# Tuning a helical minibinder against a TetR family regulator

The starting design is an 81-residue minibinder with four helices, and its target is a TetR family transcriptional regulator from Micrococcales. Every structure and binding change here comes from computation, with nothing measured in the lab.

Target sequence: MGVARVISEAGVAKATLYAHFSSKEDLVRAYLERQAERSEREIDSLERRGVHGGLLIRAVFDLAAAAAAQDWYAGCCFIAAAAEHLDDSGGISRVLADQRQSLLQRFDRCLDDSDPRSRDRIARQLMALLDGAKIASLEEGASAFDAVIPLVDLLATGTALAAPAEELRL

Starting binder: EEEELLDEFREAVKKIAKLFKNDGENAGKLARKFEKAFAKHPKKSKSAEDFVEAFRENARELKKSDGVSPLFVNILLDAFQ

Predicted structure:
């Protein structure tokens, strides 16, 4: 039994599971929760293998670029969900907010700046770069990430450009 | 056996498509778009790998279709990630 056969059978089982939901909102919420857990597990796996700090931040962008490189890539599901305005009960909005906050906290923990205000600002800058590259990749493919990587590396390992005026006065 | 997998997938697609039929797109239209993506090589697909490749080759065209929810496409694509 080949790997592709196992994937195909697992995929049919997954689609059948989704087909049992009785409302679009419940289906989408459950799907997004599943995707958020999958994303967290991927990042946790990198940490357990010794990827930390700025290298972990960069690895998050590399994971997004690898996803965007797939021929069947249909965009980020969290961005798509936010754009569709599906949420009368707030369940989808809570999943999206929790996923965003989890990633911001992960970036914050990876930054080597002792100032929490600086870490929060940089984490939000990294989030904006990630969102922007994901959106651009729908037109440009995974190469959209090439343009942001130098800035990601700079933000993840050094903050001097974020506050150069104070250093220059020295 | 791949034919049974395809039939099960088609039934799941139809049920999911019903949930996305609001706002001027009906379940039949969505289901037909995905059934067309899987009908291209039903006879030539002797392995699960051929089935997965056929689905992936057509997913790029489906995501550009007017009136198809990106979330609907993403949910079905999750099946083969």
């Amino acid at each position: 039994m080949g790997v592709a056969r196992v994937i195909s059978e697992a995929g049919v089982a997954k689609a059948t599971l989704y087909a049992h939901f009785s409302s679009k909102e419940d289906l989408v919420r459950a799907y997004l929760e599943r995707q958020a857990e999958r994303s967290e597990r991927e990042i946790d796996s990198l940490e357990r293998r010794g990827v930390h700090g700025g290298l972990l931040i960069r690895a998050v962008f590399d994971l997004a670029a690898a996803a965007a490189a797939q021929d069947w890539y249909a965009g980020c599901c969290f961005i798509a969900a936010a754009a569709e305005h599906l949420d009368d009960s707030g369940g989808i909005s809570r999943v999206l907010a929790d996923q965003r906050q989890s990633l911001l906290q992960r970036f914050d923990r990876c930054l080597d700046d002792s100032d929490p205000r600086s870490r929060d600002r940089i984490a939000r800058q990294l989030m904006a770069l990630l969102d922007g590259a994901k959106i651009a990749s729908l037109e440009e493919g995974a190469s959209a990430f090439d343009a942001v990587i130098p800035l990601v590396d700079l933000l993840a390992t050094g903050t001097a450009l974020a506050a150069p005026a104070e250093e220059l006065r020295l | 056996e791949e034919e049974e997998l395809l039939d099960e997938f088609r039934e799941a697609v139809k049920k999911i498509a019903k949930l996305f039929k609001n706002d001027g797109e009906n379940a039949g239209k969505l289901a037909r778009k995905f059934e067309k993506a899987f009908a291209k090589h039903p006879k030539k697909s002797k392995s699960a790998e051929d089935f997965v490749e056929a689905f992936r080759e057509n997913a790029r065209e489906l995501k550009k279709s007017d009136g198809v929810s990106p979330l609907f496409v993403n949910i079905l694509l999750d099946a083969f990630q």

The binder's helix 1 lies along the target from Glu9 to Leu27. Helix 3 reaches the target loop from Asp71 to Ala74, while helix 4 meets target Lys14, Tyr18, Tyr31 and Glu84. Each new design is made from the best so far, called the working design, and compared with it. All mutations are in the binder.

## Helix 4 and the binder's periphery

Problem: Leu71 packs against target Val28, Ala80, Ala81 and Glu84, while Glu49 has no stable target contact. Is E49D+L71N predicted to improve or worsen binding?

Solution: Neither; it looks neutral, and the working design stays. Asp49 makes no lasting contact either, while Asn71 trades the leucine's packing for contact with target Cys77, including a hydrogen bond to its backbone. That polar bond may offset the lost hydrophobic surface.

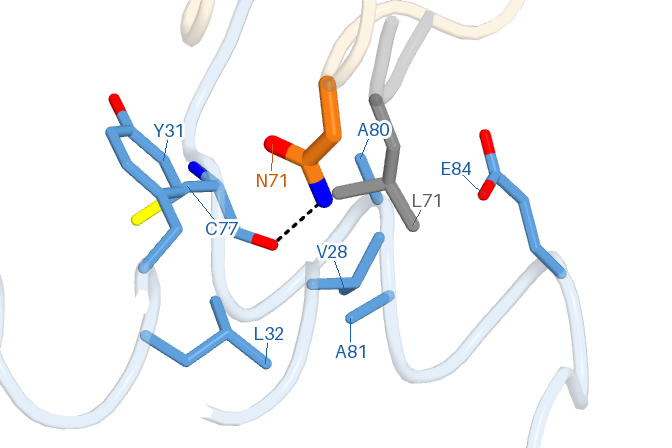
L71N near target Val28, Cys77 and Glu84, with the old side chain gray, the new one orange and target residues blue. Here and below, any dashes link polar atoms that lie close in one sampled model; the description keeps to bonds found in a majority of the models.

Problem: Binder Glu1 forms a salt bridge with target Arg5, and Leu71 sits against the target's Val28 patch. Is predicted binding lower or higher after E1A+L71I?

Solution: Essentially the same, so neither mutation is kept. Ala1 only grazes Arg5. Ile71 retains the leucine's partners, adds target Cys77 and hydrogen-bonds to Glu84 through its backbone. A salt bridge at a flexible chain end may be worth little, though the two changes could also cancel.

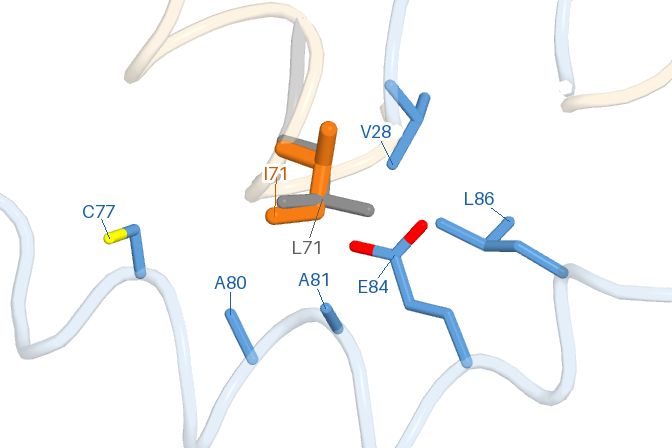
L71I beside target Val28, Cys77, Ala80, Ala81 and Glu84.

Problem: Ala79, in the binder's helix 4, rests on target Gly11. What is A79V expected to do to the interaction?

Solution: It tightens the predicted interaction and joins the working design. Val79 packs against target Lys14, Ala15 and Tyr18, and binder Ile16 gains contact with target Ala15 and Leu27. Valine's branched side chain probably fills hydrophobic space that alanine cannot reach.

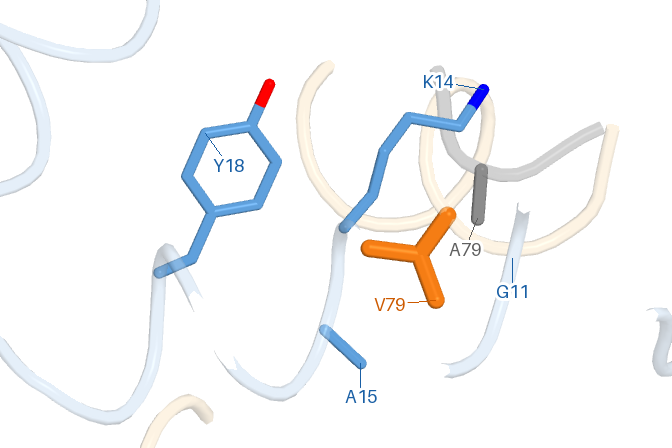
A79V among target Gly11, Lys14, Ala15 and Tyr18.

Problem: Ala27, in the binder's helix 2, has no steady contact with the target. For predicted binding, is A27P an upgrade or a downgrade?

Solution: A downgrade, and it is dropped. Pro27 makes no steady contact either, but binder Asn74 loses its packing on target Tyr31. Proline lacks the backbone NH that helices use for hydrogen bonding, so it may distort the scaffold.

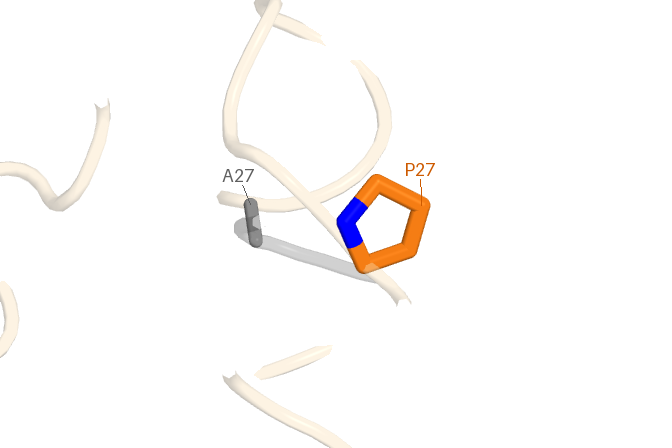
A27P, with no target residue close enough to draw.

## Helices 3 and 1 at the target surface

Problem: Binder Lys63 packs on target Ala74 and hydrogen-bonds to its backbone. Does the model suggest that K63R improves or worsens binding?

Solution: Neither; it looks neutral, and Lys63 stays. Arg63 preserves both interactions and also reaches target Leu138, while binder Arg56 loses its packing on target Trp72. Either long, basic side chain seems able to serve this backbone site.

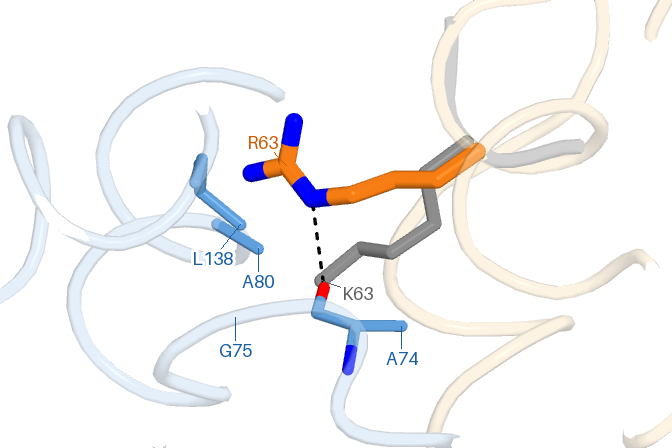
K63R near target Ala74, Gly75 and Leu138.

Problem: Binder Ile16 packs against target Ala15, Tyr18, Ala19 and Leu27, while Arg60 only brushes target Tyr73, Ala74 and Leu138. Is computed binding lower or higher after I16V+R60K?

Solution: Lower, so the pair is discarded. The shorter Val16 keeps Tyr18 and Ala19 but loses Ala15 and Leu27, and Lys60 settles against target Asp71. With both mutations made together, the cost cannot be assigned to either.

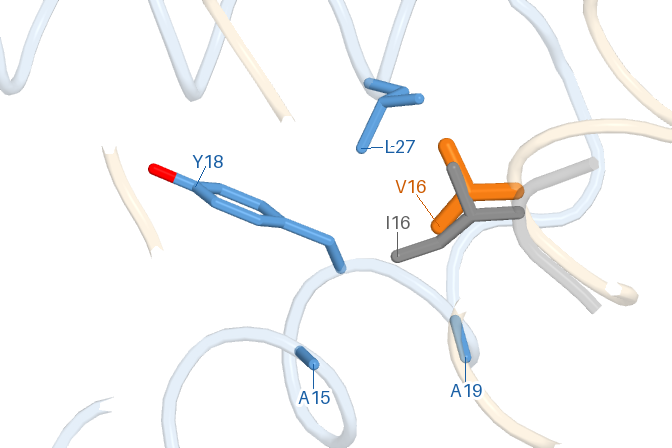
I16V facing target Ala15, Tyr18, Ala19 and Leu27.

## The scaffold behind the interface

Problem: Lys43 sits in a binder loop with no lasting target contact. What does K43P do to the modelled interaction?

Solution: It loosens it, and the working design is unchanged. Pro43 also stays clear of the target. Binder Arg60 gains a salt bridge with target Asp71, but Glu49 and Val52 lose their hold on target Gly2 and Val6. A stiffer loop may shift helix 3.

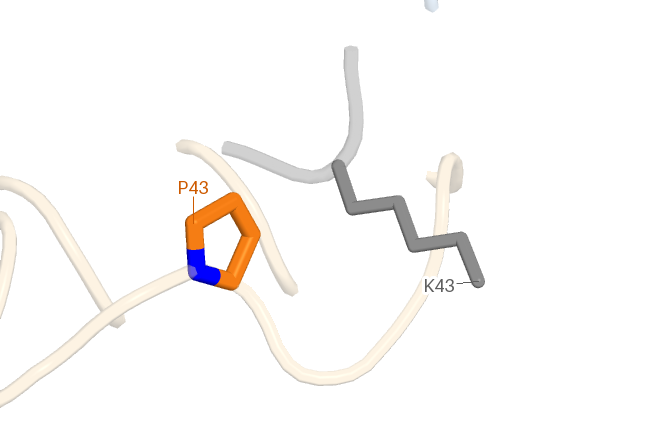
K43P, with the old binder laid onto the new pose and no target residue close enough to draw.

Problem: Ala31, in the binder's helix 2, makes no stable contact with the target. Is A31I a predicted upgrade or downgrade?

Solution: An upgrade, and it is carried forward alongside A79V. The contacts do not explain it: Ile31 has no steady target partner, and a little packing is lost elsewhere. The larger hydrophobic side chain might steady the binder's own fold.

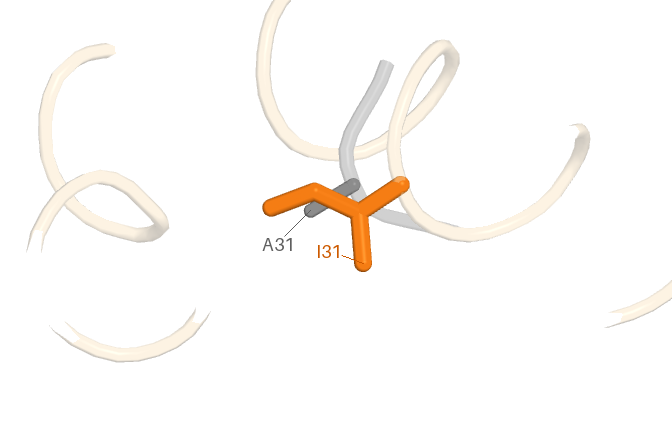
A31I, with no target residue close enough to draw.

## Around the start of helix 4

Problem: In the working design, Leu71 now packs on target Val28 and Ala81. Is L71I alone expected to improve or worsen binding?

Solution: It worsens predicted binding sharply and is rejected. Ile71 adds target Cys77, Ala80 and Glu84, yet binder Glu2, Phe9 and Glu49 lose contacts near the target's N-terminus. Extra local packing may come at the expense of the overall fit. The same mutation was tolerated earlier alongside E1A, so its effect seems to depend on the surrounding sequence.

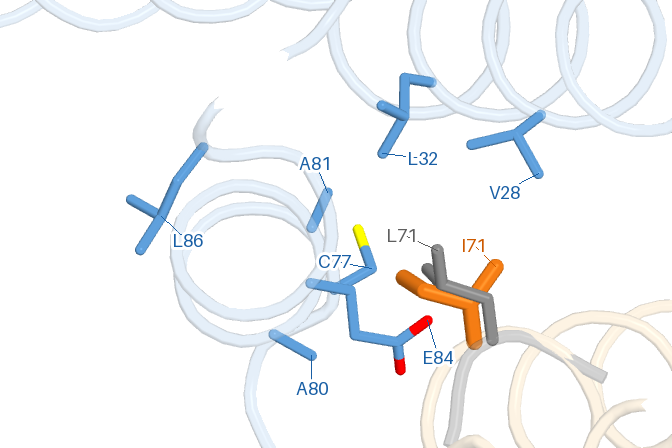
L71I near target Val28, Cys77, Ala80, Ala81 and Glu84.

Problem: Binder Phe20 packs on target Lys24 and Leu27, and Pro70, at the start of helix 4, lightly touches target Ala80 and Glu84. Is predicted binding lower or higher after F20Y+P70A?

Solution: Much lower, and neither is kept. Ala70 gains a backbone hydrogen bond to Glu84, while Tyr20 retains Lys24 but loses Leu27. The added hydroxyl may suit that hydrophobic spot poorly, although this pair cannot separate the two effects.

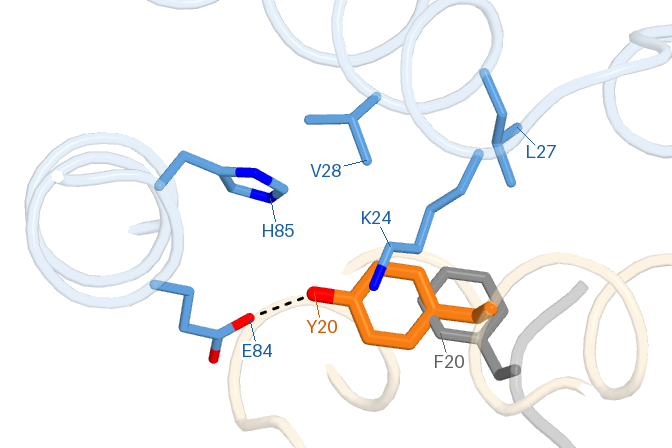
F20Y near target Lys24, Leu27 and Val28.

## The scaffold loop and helix 1

Problem: Binder Lys43 still has no steady target contact. With Ile31 now in place, what is K43P predicted to do to the interaction?

Solution: It loosens it greatly and is dropped again. Pro43 has no target partner, but binder Phe9 loses its packing on target Ile7 and Ala15. Both attempts suggest that this loop helps position the binding helices in a way proline disturbs.

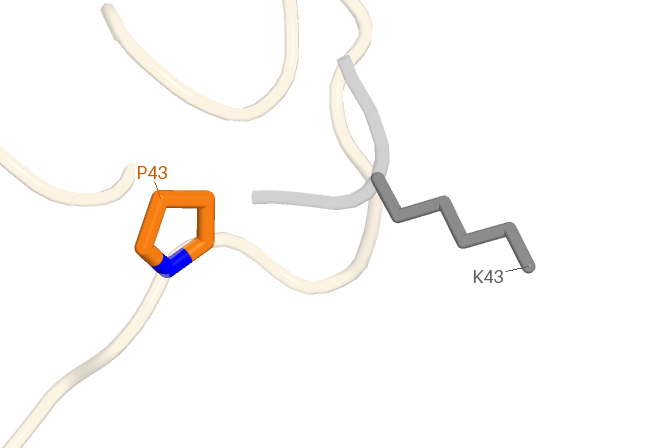
K43P, with the old binder overlaid on the new pose and no target residue near enough to show.

Problem: Lys15, in the binder's helix 1, packs on target Ala19. For modelled binding, is K15F an upgrade or a downgrade?

Solution: A large downgrade, so Lys15 stays. Phe15 touches the same alanine and finds no new partner. Target Leu27 gains contact with binder Ile16 but loses it with Phe20. The contacts hardly account for so large a drop; perhaps this position favors a flexible, charged side chain over a rigid ring.

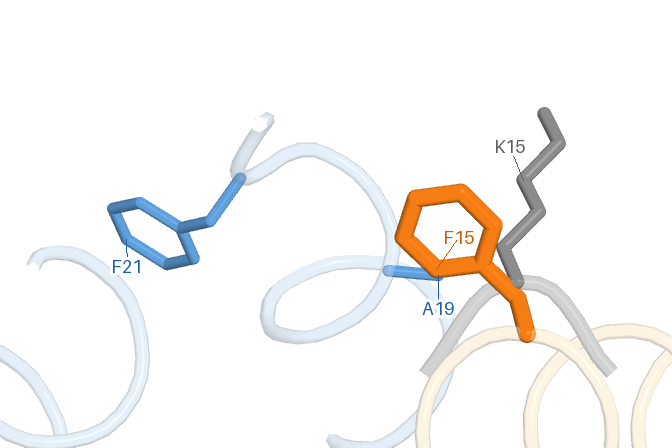
K15F beside target Ala19 and Phe21.

## Where helices 3 and 4 meet the target

Problem: Binder Lys63 packs on target Ala74 and bonds to its backbone, while Leu71 lies against target Val28 and Ala81. Is K63R+L71A predicted to improve or worsen binding?

Solution: It improves it, and both mutations enter the working design. Arg63 keeps the Ala74 interactions and adds packing on target Gly75. Ala71 retains Val28, gives up Ala81 and makes a backbone hydrogen bond to target Glu84. A small residue may let helix 4 settle more comfortably here. K63R was neutral on an earlier design, but L71A is untested alone, so the gain belongs to the pair.

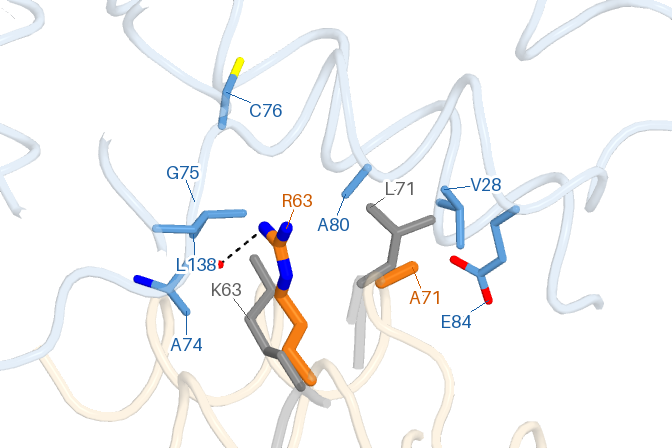
L71A and K63R near target Val28, Ala74, Gly75 and Glu84.

Problem: Ala59, in the binder's helix 3, just grazes target Trp72 and Ala74. Is expected binding lower or higher after A59L?

Solution: Far lower, and Ala59 stays. Despite its size, Leu59 makes no steady target contact. Binder Arg60 gains contacts with the target loop, while helix 1 loses packing on target Val3, Gly11 and Ala15. The leucine may be too bulky to fit without shifting the binder.

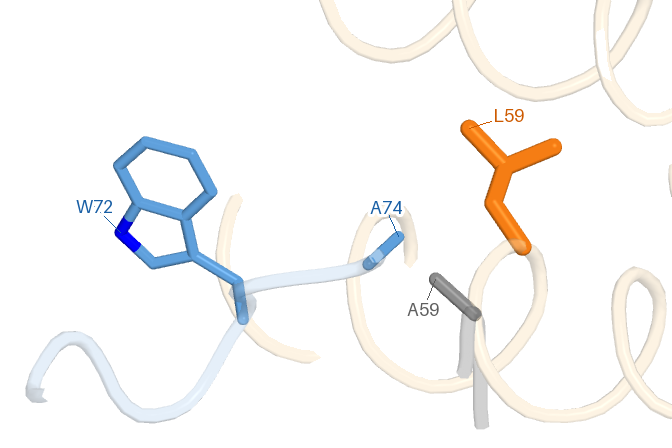
A59L near target Trp72 and Ala74.

## The hydrophobic face of helix 1 and the tip of helix 4

Problem: Binder Ile16 packs against target Ala15, Tyr18 and Ala19, and Phe20 against target Lys24 and Leu27. What does I16V+F20Y do to the computed interaction?

Solution: It loosens it greatly, and the pair is rejected. Val16 loses Ala15, and Tyr20 again loses Leu27. Both designs containing Tyr20 fare badly, which casts suspicion on its hydroxyl, though each carries another mutation.

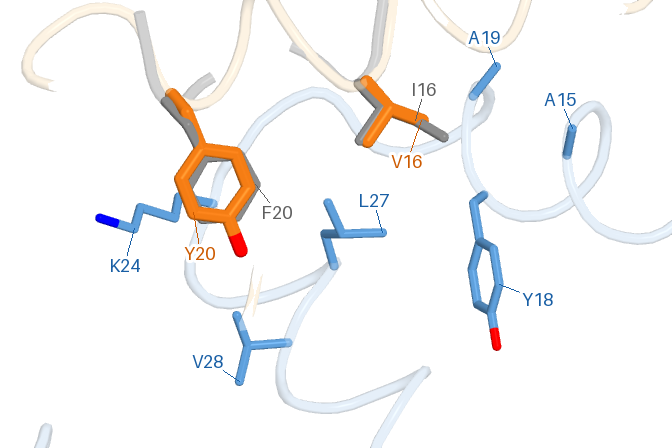
I16V and F20Y facing target Ala15, Tyr18, Ala19, Lys24 and Leu27.

Problem: Binder Pro70 now packs on target Glu84. Is P70K an upgrade or a downgrade for predicted binding?

Solution: Neither; it is a sideways move, and Pro70 stays. Lys70 packs on target Ala80 and Glu84 and bonds to Glu84 through its backbone, without forming a salt bridge. Proline appears dispensable here, and the added charge brings no evident reward.

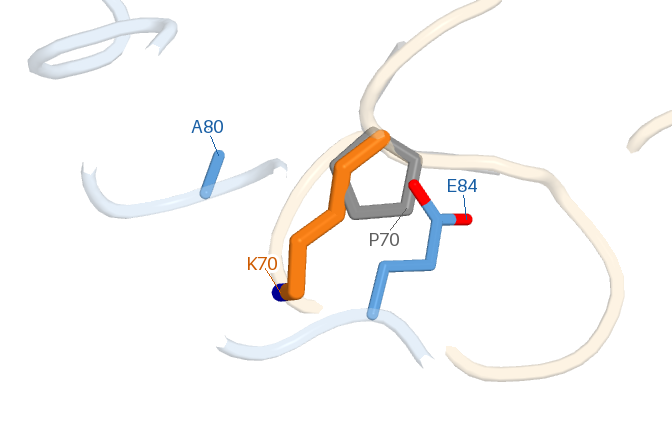
P70K beside target Ala80 and Glu84.

Problem: Binder Ile16 still rests on target Ala15, Tyr18 and Ala19. Is I16V by itself predicted to improve or worsen binding?

Solution: Neither; it looks neutral, and Ile16 is retained. Val16 keeps Tyr18 and Ala19, and losing Ala15 seems to cost little. Since I16V+F20Y was made on this same working design, its large drop points to Tyr20, alone or in combination with the valine. Arg60 may likewise matter in I16V+R60K, but that comparison spans different backgrounds.

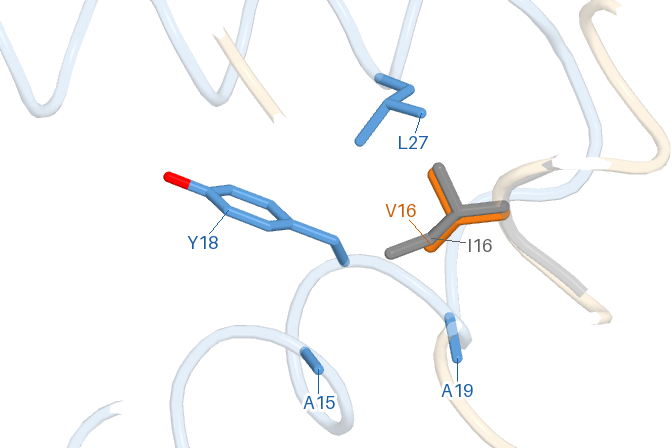
I16V against target Ala15, Tyr18, Ala19 and Leu27.

## What this target wants from a binder

The best design carries A31I+K63R+L71A+A79V. It is predicted to bind far better than the starting design, and its interface is modelled with confidence.

Final binder: EEEELLDEFREAVKKIAKLFKNDGENAGKLIRKFEKAFAKHPKKSKSAEDFVEAFRENARELRKSDGVSPAFVNILLDVFQ

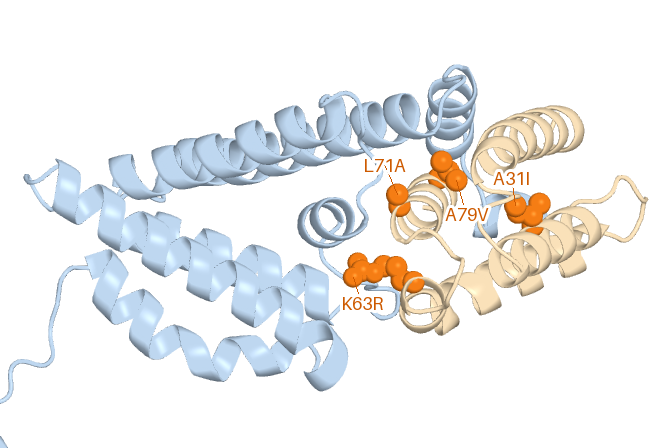
The final complex, with the target pale blue, the binder pale orange and side chains that differ from the start as orange spheres.

The predictions favor hydrophobic cover for the target surface around Val12, Ala15, Tyr18 and Leu27, supplied by binder Phe9, Ile16, Leu19, Phe20, Ile75 and Val79. Valine beats alanine at position 79, position 16 accepts isoleucine or valine, and position 20 is best left as phenylalanine.

Polar contacts surround that surface in the model. Binder Asp78 pairs with target Lys14 and Tyr18, Asp23 with target Lys24, and Lys64 with target Glu139, although none of these binder positions was varied. Binder Arg60 and Arg63 bond to the backbone of the target's Tyr73 and Ala74. Near target Val28 and Glu84, the favored choice is a small alanine at binder position 71, combined with Arg63.

Behind the interface, the predictions favor isoleucine at binder position 31. They argue against proline at 27 or 43, phenylalanine at 15, tyrosine at 20, leucine at 59 and, in the later background, isoleucine at 71. Extra contacts at a mutated site count for little in these models if the rest of the binder loses its fit.